The target is a lipocalin family protein from Tenacibaculum.

Target sequence: MKKIFLLLTVTLCSISCSPINDELPKEKEDINPTEDIILGTWKLSQQNGQAITDTCEKKDTYTFKEDGSYTIDDYSNQTGTCIKDEKNSYKGYWLNNNNNTYNLKKHGFTGPGADLNIEFSDNKQELTFSNNKLTYKKQ

Starting minibinder sequence: QQEQDDREERRGLRSAMFAAMNGDFDTAEKYLAYLEKNPTDEQSRRNIASMREAIEKIYKKYYN

This is the structural model for those sequences.
Amino acid sequence: MKKIFLLLTVTLCSISCSPINDELPKEKEDINPTEDIILGTWKLSQQNGQAITDTCEKKDTYTFKEDGSYTIDDYSNQTGTCIKDEKNSYKGYWLNNNNNTYNLKKHGFTGPGADLNIEFSDNKQELTFSNNKLTYKKQ
Amino acid sequence: QQEQDDREERRGLRSAMFAAMNGDFDTAEKYLAYLEKNPTDEQSRRNIASMREAIEKIYKKYYN
Repeated sequence: MKKIFLLLTVTLCSISCSPINDELPKEKEDINPTEDIILGTWKLSQQNGQAITDTCEKKDTYTFKEDGSYTIDDYSNQTGTCIKDEKNSYKGYWLNNNNNTYNLKKHGFTGPGADLNIEFSDNKQELTFSNNKLTYKKQ
Repeated sequence: QQEQDDREERRGLRSAMFAAMNGDFDTAEKYLAYLEKNPTDEQSRRNIASMREAIEKIYKKYYN
């Protein structure tokens, strides 16, 4: 009947199945994310749901771009004027892991980076980093 | 005052995270250890613990 054919077919298939037939449904994930809720400019607003009141610190900004880059622009008033704090401002690359985390890497870094949990509000106007409970408001 | 202490904690937490992102876990540990010895309140302790957990996940990705 067909049982003997199945045994022979399985034997041959198992020899050759390993590398080619693992065609993953999404093996070509877009490394240049063109649509994502995270896209845009976000300014520091809250920690643990409590408003941050320092008007200079509230200028701290994440910007996520569709070319997969991001910037962090931090600000300080230690000089008596609120100016960009270049030592604490960074750029790098982001990727949506499609599991409620984002991978962030600093520019020039070749390691795996950091997978960060990022939560969005229902209206998508706020994002919150779960690791430090900082909330940024979309601009 | 509390607001300035809170601001310094936020900066320290992010410095620890970015050190870990660069694979500099010795520096990340120095920031975390300082913060853990100097929490400003109970919420501060929770924020620091959450950051330590996040940095441990980064570490495992580098070495596991």

None of these binders has been made or tested, so every structure and binding effect here is a prediction.

## Round 1: N22Q

Binder N22, in helix 1, only grazes target K106 and F109. Does lengthening it with N22Q affect binding?

Prediction: It doesn't appear to. Glutamine makes the same glancing contacts, and the starting design remains the parent sequence.

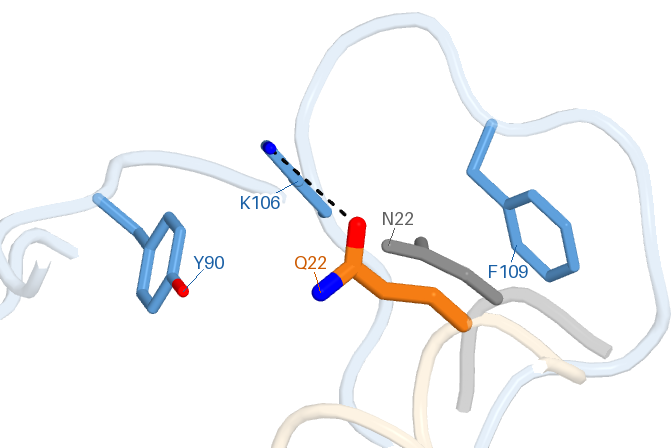
N22Q, with the old side chain in gray, the new one in orange, and target Y90, K106 and F109 in blue. Dashes in these pictures mark polar contacts in a single prediction; the text goes by what most predictions agree on, which may be fewer bonds.

## Round 2: N22D/M51S

In helix 3, binder M51 rests against target N131 and N132. Does M51S, paired with N22D near target K106, improve binding?

Prediction: Yes, greatly, and the pair enters the parent sequence. D22 forms a salt bridge with target K106 and touches F109, while S51 hydrogen-bonds to target N131. Either substitution could account for the gain.

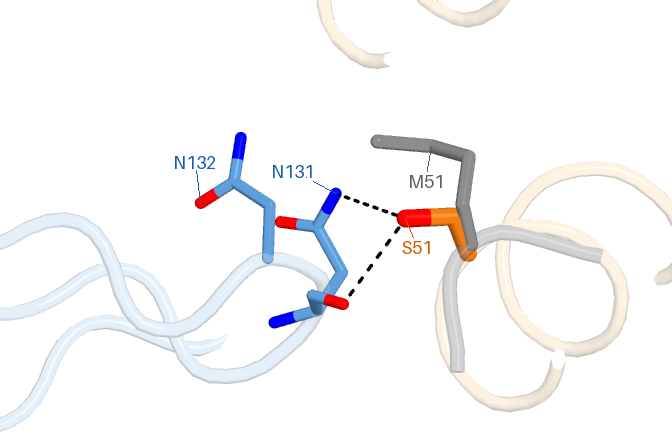
M51S beside target N131 and N132.

## Round 3: S51R

Binder S51 hydrogen-bonds to target N131, including its backbone. Which binds more tightly, S51R or the parent sequence?

Prediction: The parent sequence, by far. Arginine keeps a bond to N131 but loses the one to its backbone. A long, positive side chain may fit poorly against this loop.

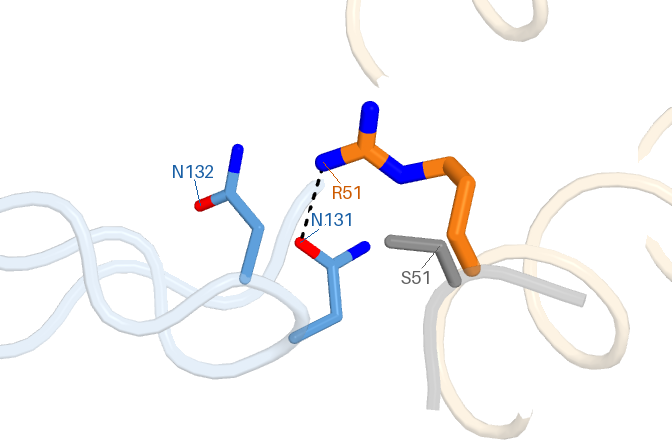
S51R beside target N131 and N132.

## Round 4: M21F/D22L

Binder M21 nestles against target L104 and A114, while D22 pairs with target K106. Does M21F/D22L affect binding?

Prediction: It seems to: binding weakens sharply. F21 trades target L104 for L116, and L22 touches K106 but cannot form a salt bridge. Both changes may contribute.

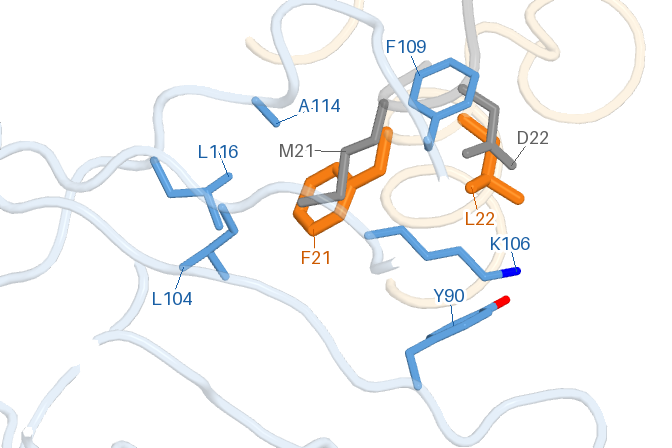
M21F/D22L among target L104, K106, F109, A114 and L116.

## Round 5: R11K

In helix 1, binder R11 forms salt bridges with target D60 and D74 and bonds to the Y75 backbone. Does R11K improve binding?

Prediction: No, it's roughly neutral. Lysine preserves the positive charge and those polar contacts. The parent sequence keeps R11.

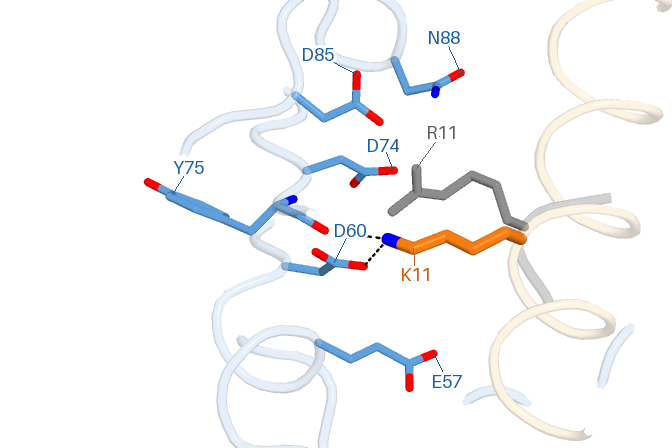
R11K near target D60, D74 and Y75.

## Round 6: M21N

Binder M21 offers a nonpolar side chain to target L104 and A114. Which binds more tightly, M21N or the parent sequence?

Prediction: The parent sequence, by a wide margin. Asparagine hydrogen-bonds to the backbones of both target residues, but that probably cannot replace methionine's hydrophobic contact.

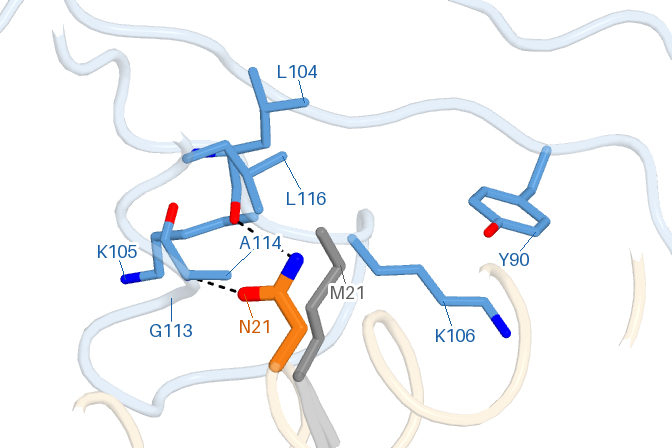
M21N near target L104, G113 and A114.

## Round 7: R11A

R11A removes the binder side chain that reaches target D60, D74 and Y75. Does it affect binding?

Prediction: It doesn't appear to, and the parent sequence stands. Alanine makes no lasting target contact. Perhaps the lost salt bridges only just repay the cost of drawing their charges out of water.

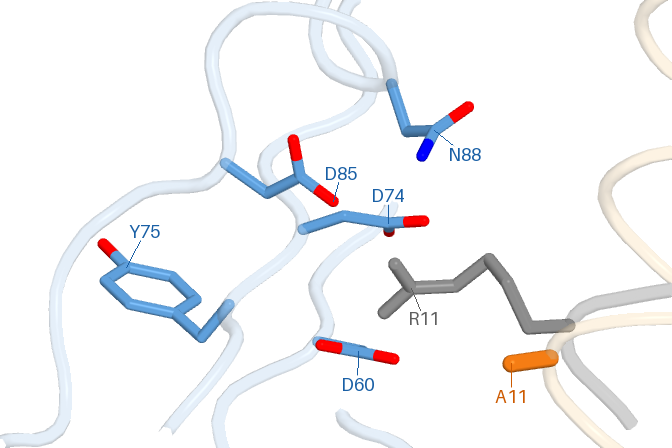
R11A near target D60, D74 and Y75.

## Round 8: R14M/N47M

Binder R14, in helix 1, forms salt bridges with target D60 and D74 and touches L134. Binder N47, in helix 3, hydrogen-bonds to target N48. Does R14M/N47M improve binding?

Prediction: No, it makes binding worse. M14 retains only L134, and M47 lies against target Q47 and K133. The lost polar contacts are a likely cause, though neither substitution can be singled out.

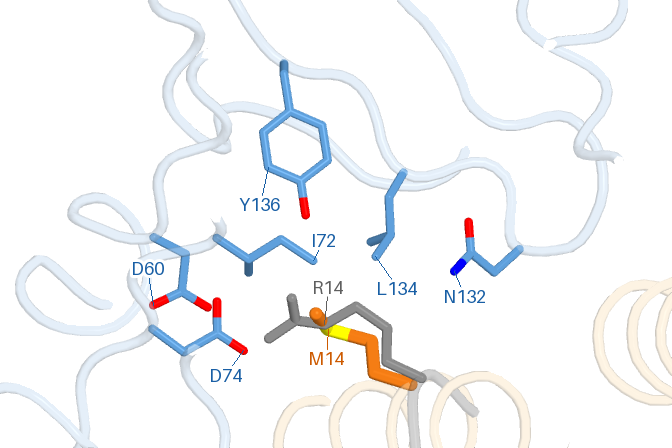
R14M near target D60, D74 and L134.

## Round 9: F18S

The ring of binder F18, in helix 1, leans on target I72 and Y90. Which binds more tightly, F18S or the parent sequence?

Prediction: The F18S variant, by far, and it becomes the parent sequence. Serine gives up those contacts and hydrogen-bonds to target K106. A small polar group may suit the lysine's surroundings better than a bulky ring.

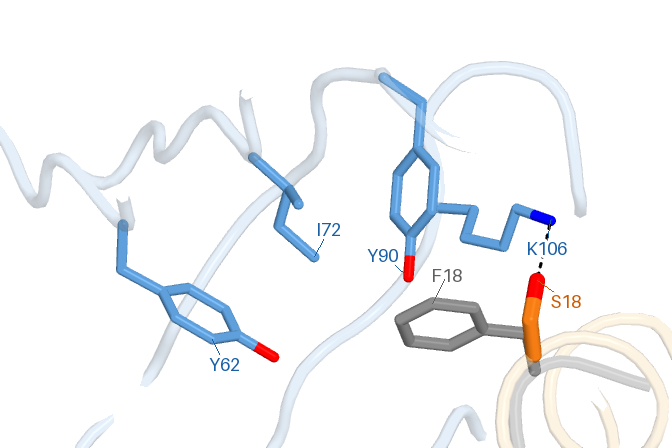
F18S among target I72, Y90 and K106.

## Round 10: D22F/I58L

Binder D22 pairs with target K106, and I58, in helix 3, touches target A114. Does D22F/I58L affect binding?

Prediction: It seems to: binding weakens. F22 lies against target K106 and F109, and L58 still meets A114. The missing salt bridge is a plausible cause, but I58L may share the cost.

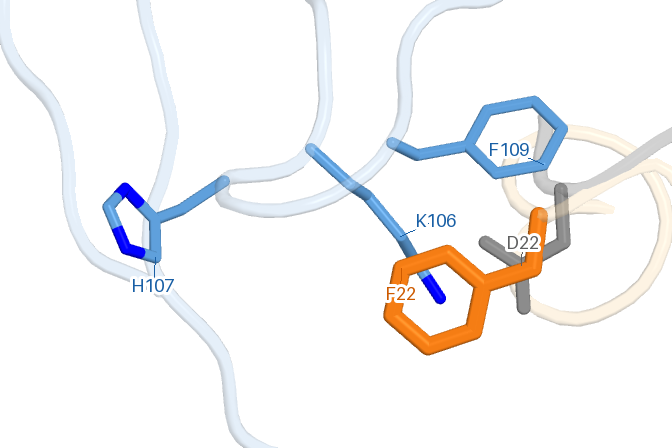
D22F beside target K106, H107 and F109.

## Round 11: D41G/S50E

Binder D41 sits in a loop with no lasting target contact, while S50, in helix 3, rests on target N131. Does D41G/S50E improve binding?

Prediction: No, it makes binding worse. G41 stays clear of the target, and E50 merely brushes target S130, N131 and K133. A looser fit there or a floppier binder loop could be responsible.

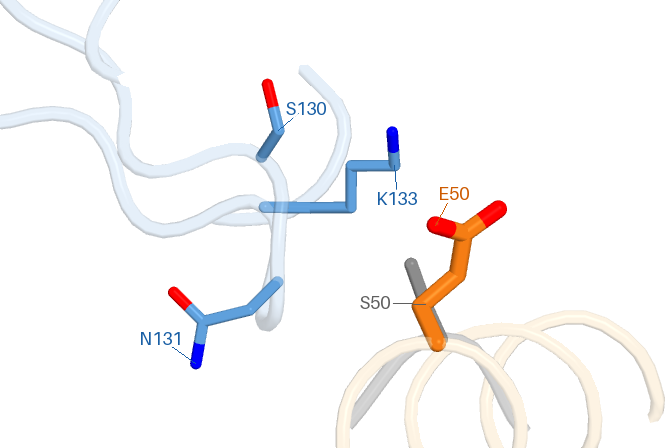
S50E near target S130, N131 and K133.

## Round 12: S51Q

Binder S51 now hydrogen-bonds to the backbone of target N131, partly through its own backbone. Which binds more tightly, S51Q or the parent sequence?

Prediction: Neither; they look equivalent, so S51 stays. Glutamine keeps the link between backbones and adds its own bond to N131, suggesting that a longer, neutral side chain fits here.

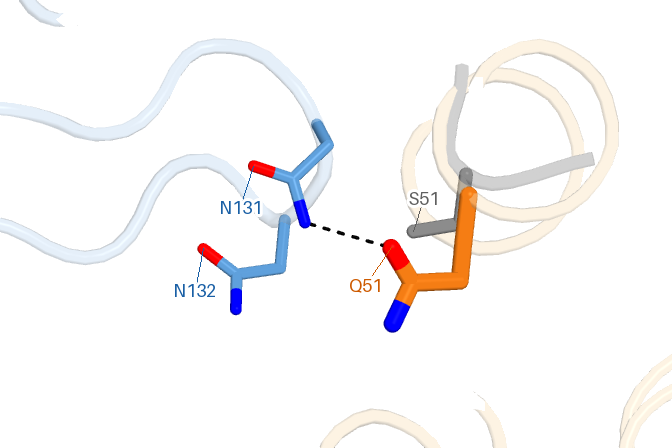
S51Q beside target N131 and N132.

## Round 13: Q43P

Early in helix 3, binder Q43 lies against target N48. Does Q43P affect binding?

Prediction: It doesn't appear to, and Q43 stays. Proline hardly reaches N48, so that contact seems dispensable. Proline is also often tolerated near the start of a helix.

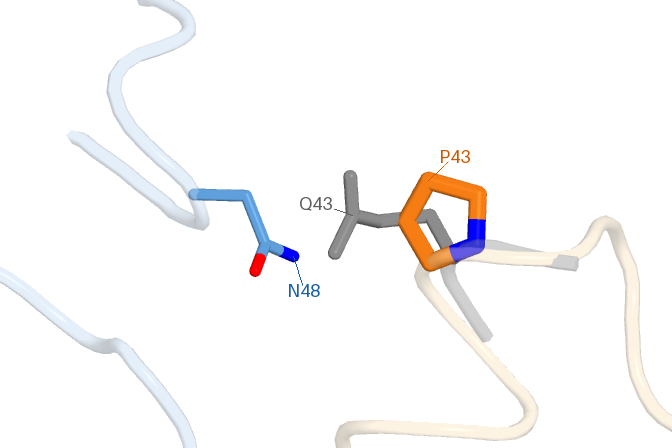
Q43P beside target N48.

## Round 14: M21A

Binder M21 now touches target L104, K105, K106 and A114. Does trimming it with M21A improve binding?

Prediction: No, it makes binding worse. Alanine reaches only A114 and is probably too short to fill the space methionine occupies.

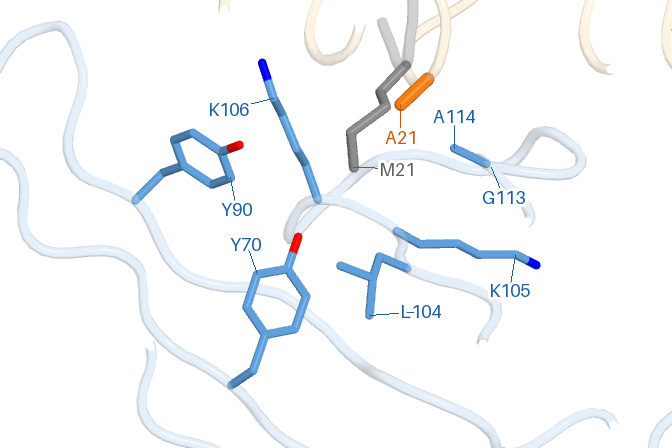
M21A among target L104, K105, K106 and A114.

## Round 15: S50E

Binder S50 sits against target N131. Which binds more tightly, S50E alone or the parent sequence?

Prediction: The parent sequence does. Glutamate gains a salt bridge with target K133, which apparently fails to make up for serine's close fit against N131. S50E is thus unfavorable even without D41G.

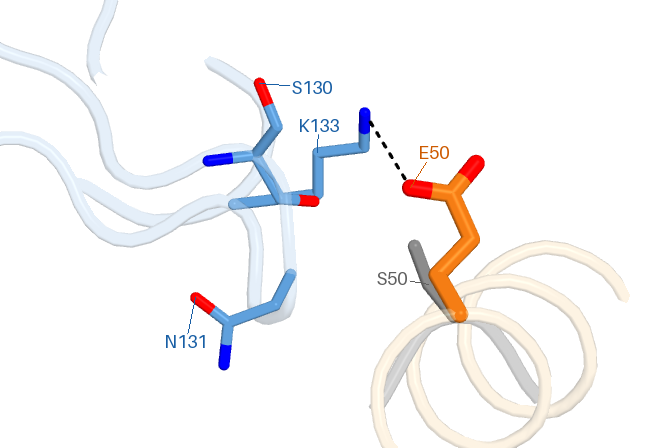
S50E beside target S130, N131 and K133.

## Round 16: I58H

Binder I58 makes a nonpolar contact with target A114. Does I58H affect binding?

Prediction: It seems to: binding improves, and H58 joins the parent sequence. Histidine also touches A114, so its own contacts don't explain the gain. Small adjustments elsewhere may help, as binder Y62 now hydrogen-bonds to target D115 and binder A54 meets target N131.

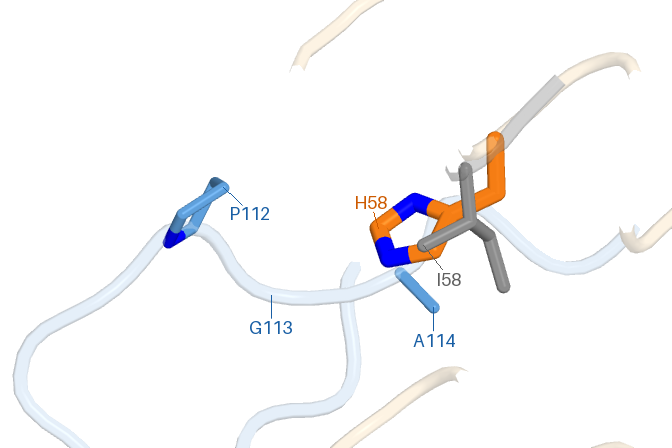
I58H near target P112, G113 and A114.

## Round 17: R10A

In helix 1, binder R10 lies among target Q47, I52, E57 and L134, forming a salt bridge with E57. Does R10A improve binding?

Prediction: No, it makes binding much worse. Alanine keeps only L134. Binder R7 picks up a salt bridge with E57, which suggests that R10 matters for its reach as well as its charge.

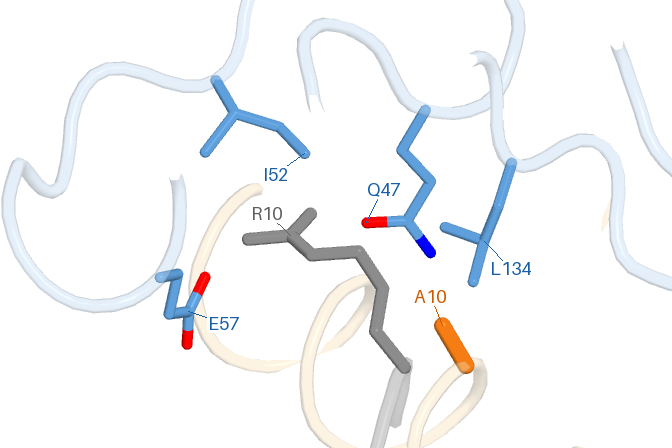
R10A among target Q47, I52, E57 and L134.

## Round 18: D22I/H58L

Binder D22 pairs with target K106, and H58 rests on target A114. Which binds more tightly, D22I/H58L or the parent sequence?

Prediction: The parent sequence, by a large margin. I22 touches target Y90 and K106 without a salt bridge, and L58 keeps A114. The binder also shifts, and its R10 no longer nestles against target E57 and L134. Either substitution could drive the loss.

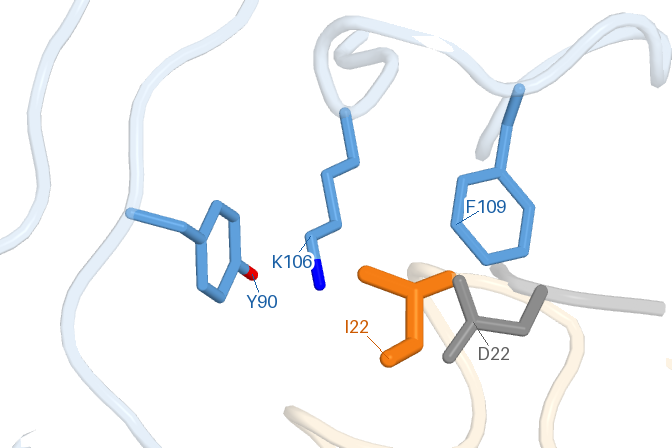
D22I near target Y90, K106 and F109.

## Round 19: D22T

D22T puts a small, neutral, polar residue in place of the binder aspartate that pairs with target K106. Does it affect binding?

Prediction: It seems to: binding weakens. Threonine touches target K106 and F109, but the salt bridge is gone. As a lone substitution, this is the clearest sign that the negative charge matters.

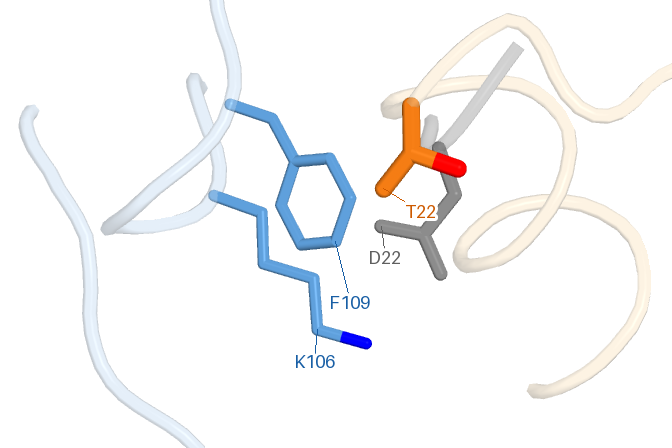
D22T beside target K106 and F109.

## What this target wants

The best design is the round 16 variant, which carries F18S/N22D/M51S/I58H and is predicted to bind far better than the start.

Final sequence: QQEQDDREERRGLRSAMSAAMDGDFDTAEKYLAYLEKNPTDEQSRRNIASSREAIEKHYKKYYN

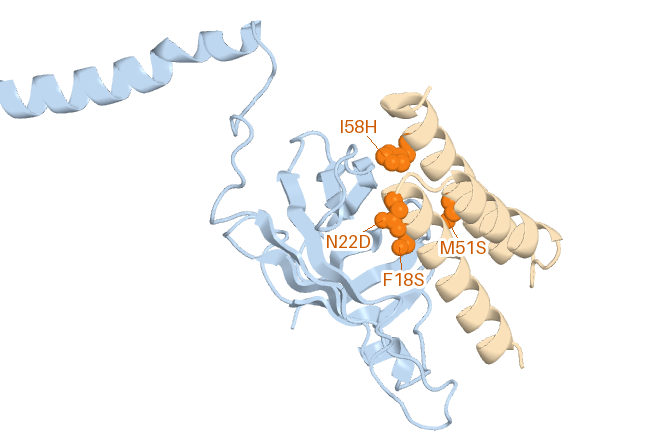
The final complex, with the target in pale blue, the binder in pale orange, and side chains that differ from the start as orange spheres.

Along binder helix 1, the predictions favor arginine at position 10, reaching target E57 and its neighbors, and a long, flexible, nonpolar methionine at 21 against target L104. Target K106 is best served by a small hydrogen-bonding serine at binder position 18 and a negatively charged aspartate at 22. Binder R14, facing target D60 and D74, looks worth keeping, as does N47 in helix 3, although the two are only changed together.

Along binder helix 3, the predictions favor serine at 50 and a neutral polar residue, serine or glutamine, at 51, both against target N131. Histidine is preferred to isoleucine at 58, beside target A114.

They disfavor alanine at binder position 10, short side chains at 21, loss of the charge at 22, glutamate at 50 and arginine at 51. Positions 11 and 43 tolerate the substitutions tried. A salt bridge alone is a poor guide to predicted binding: the one from binder D22 appears valuable, those from R11 look dispensable, and the one from E50 comes with a net loss.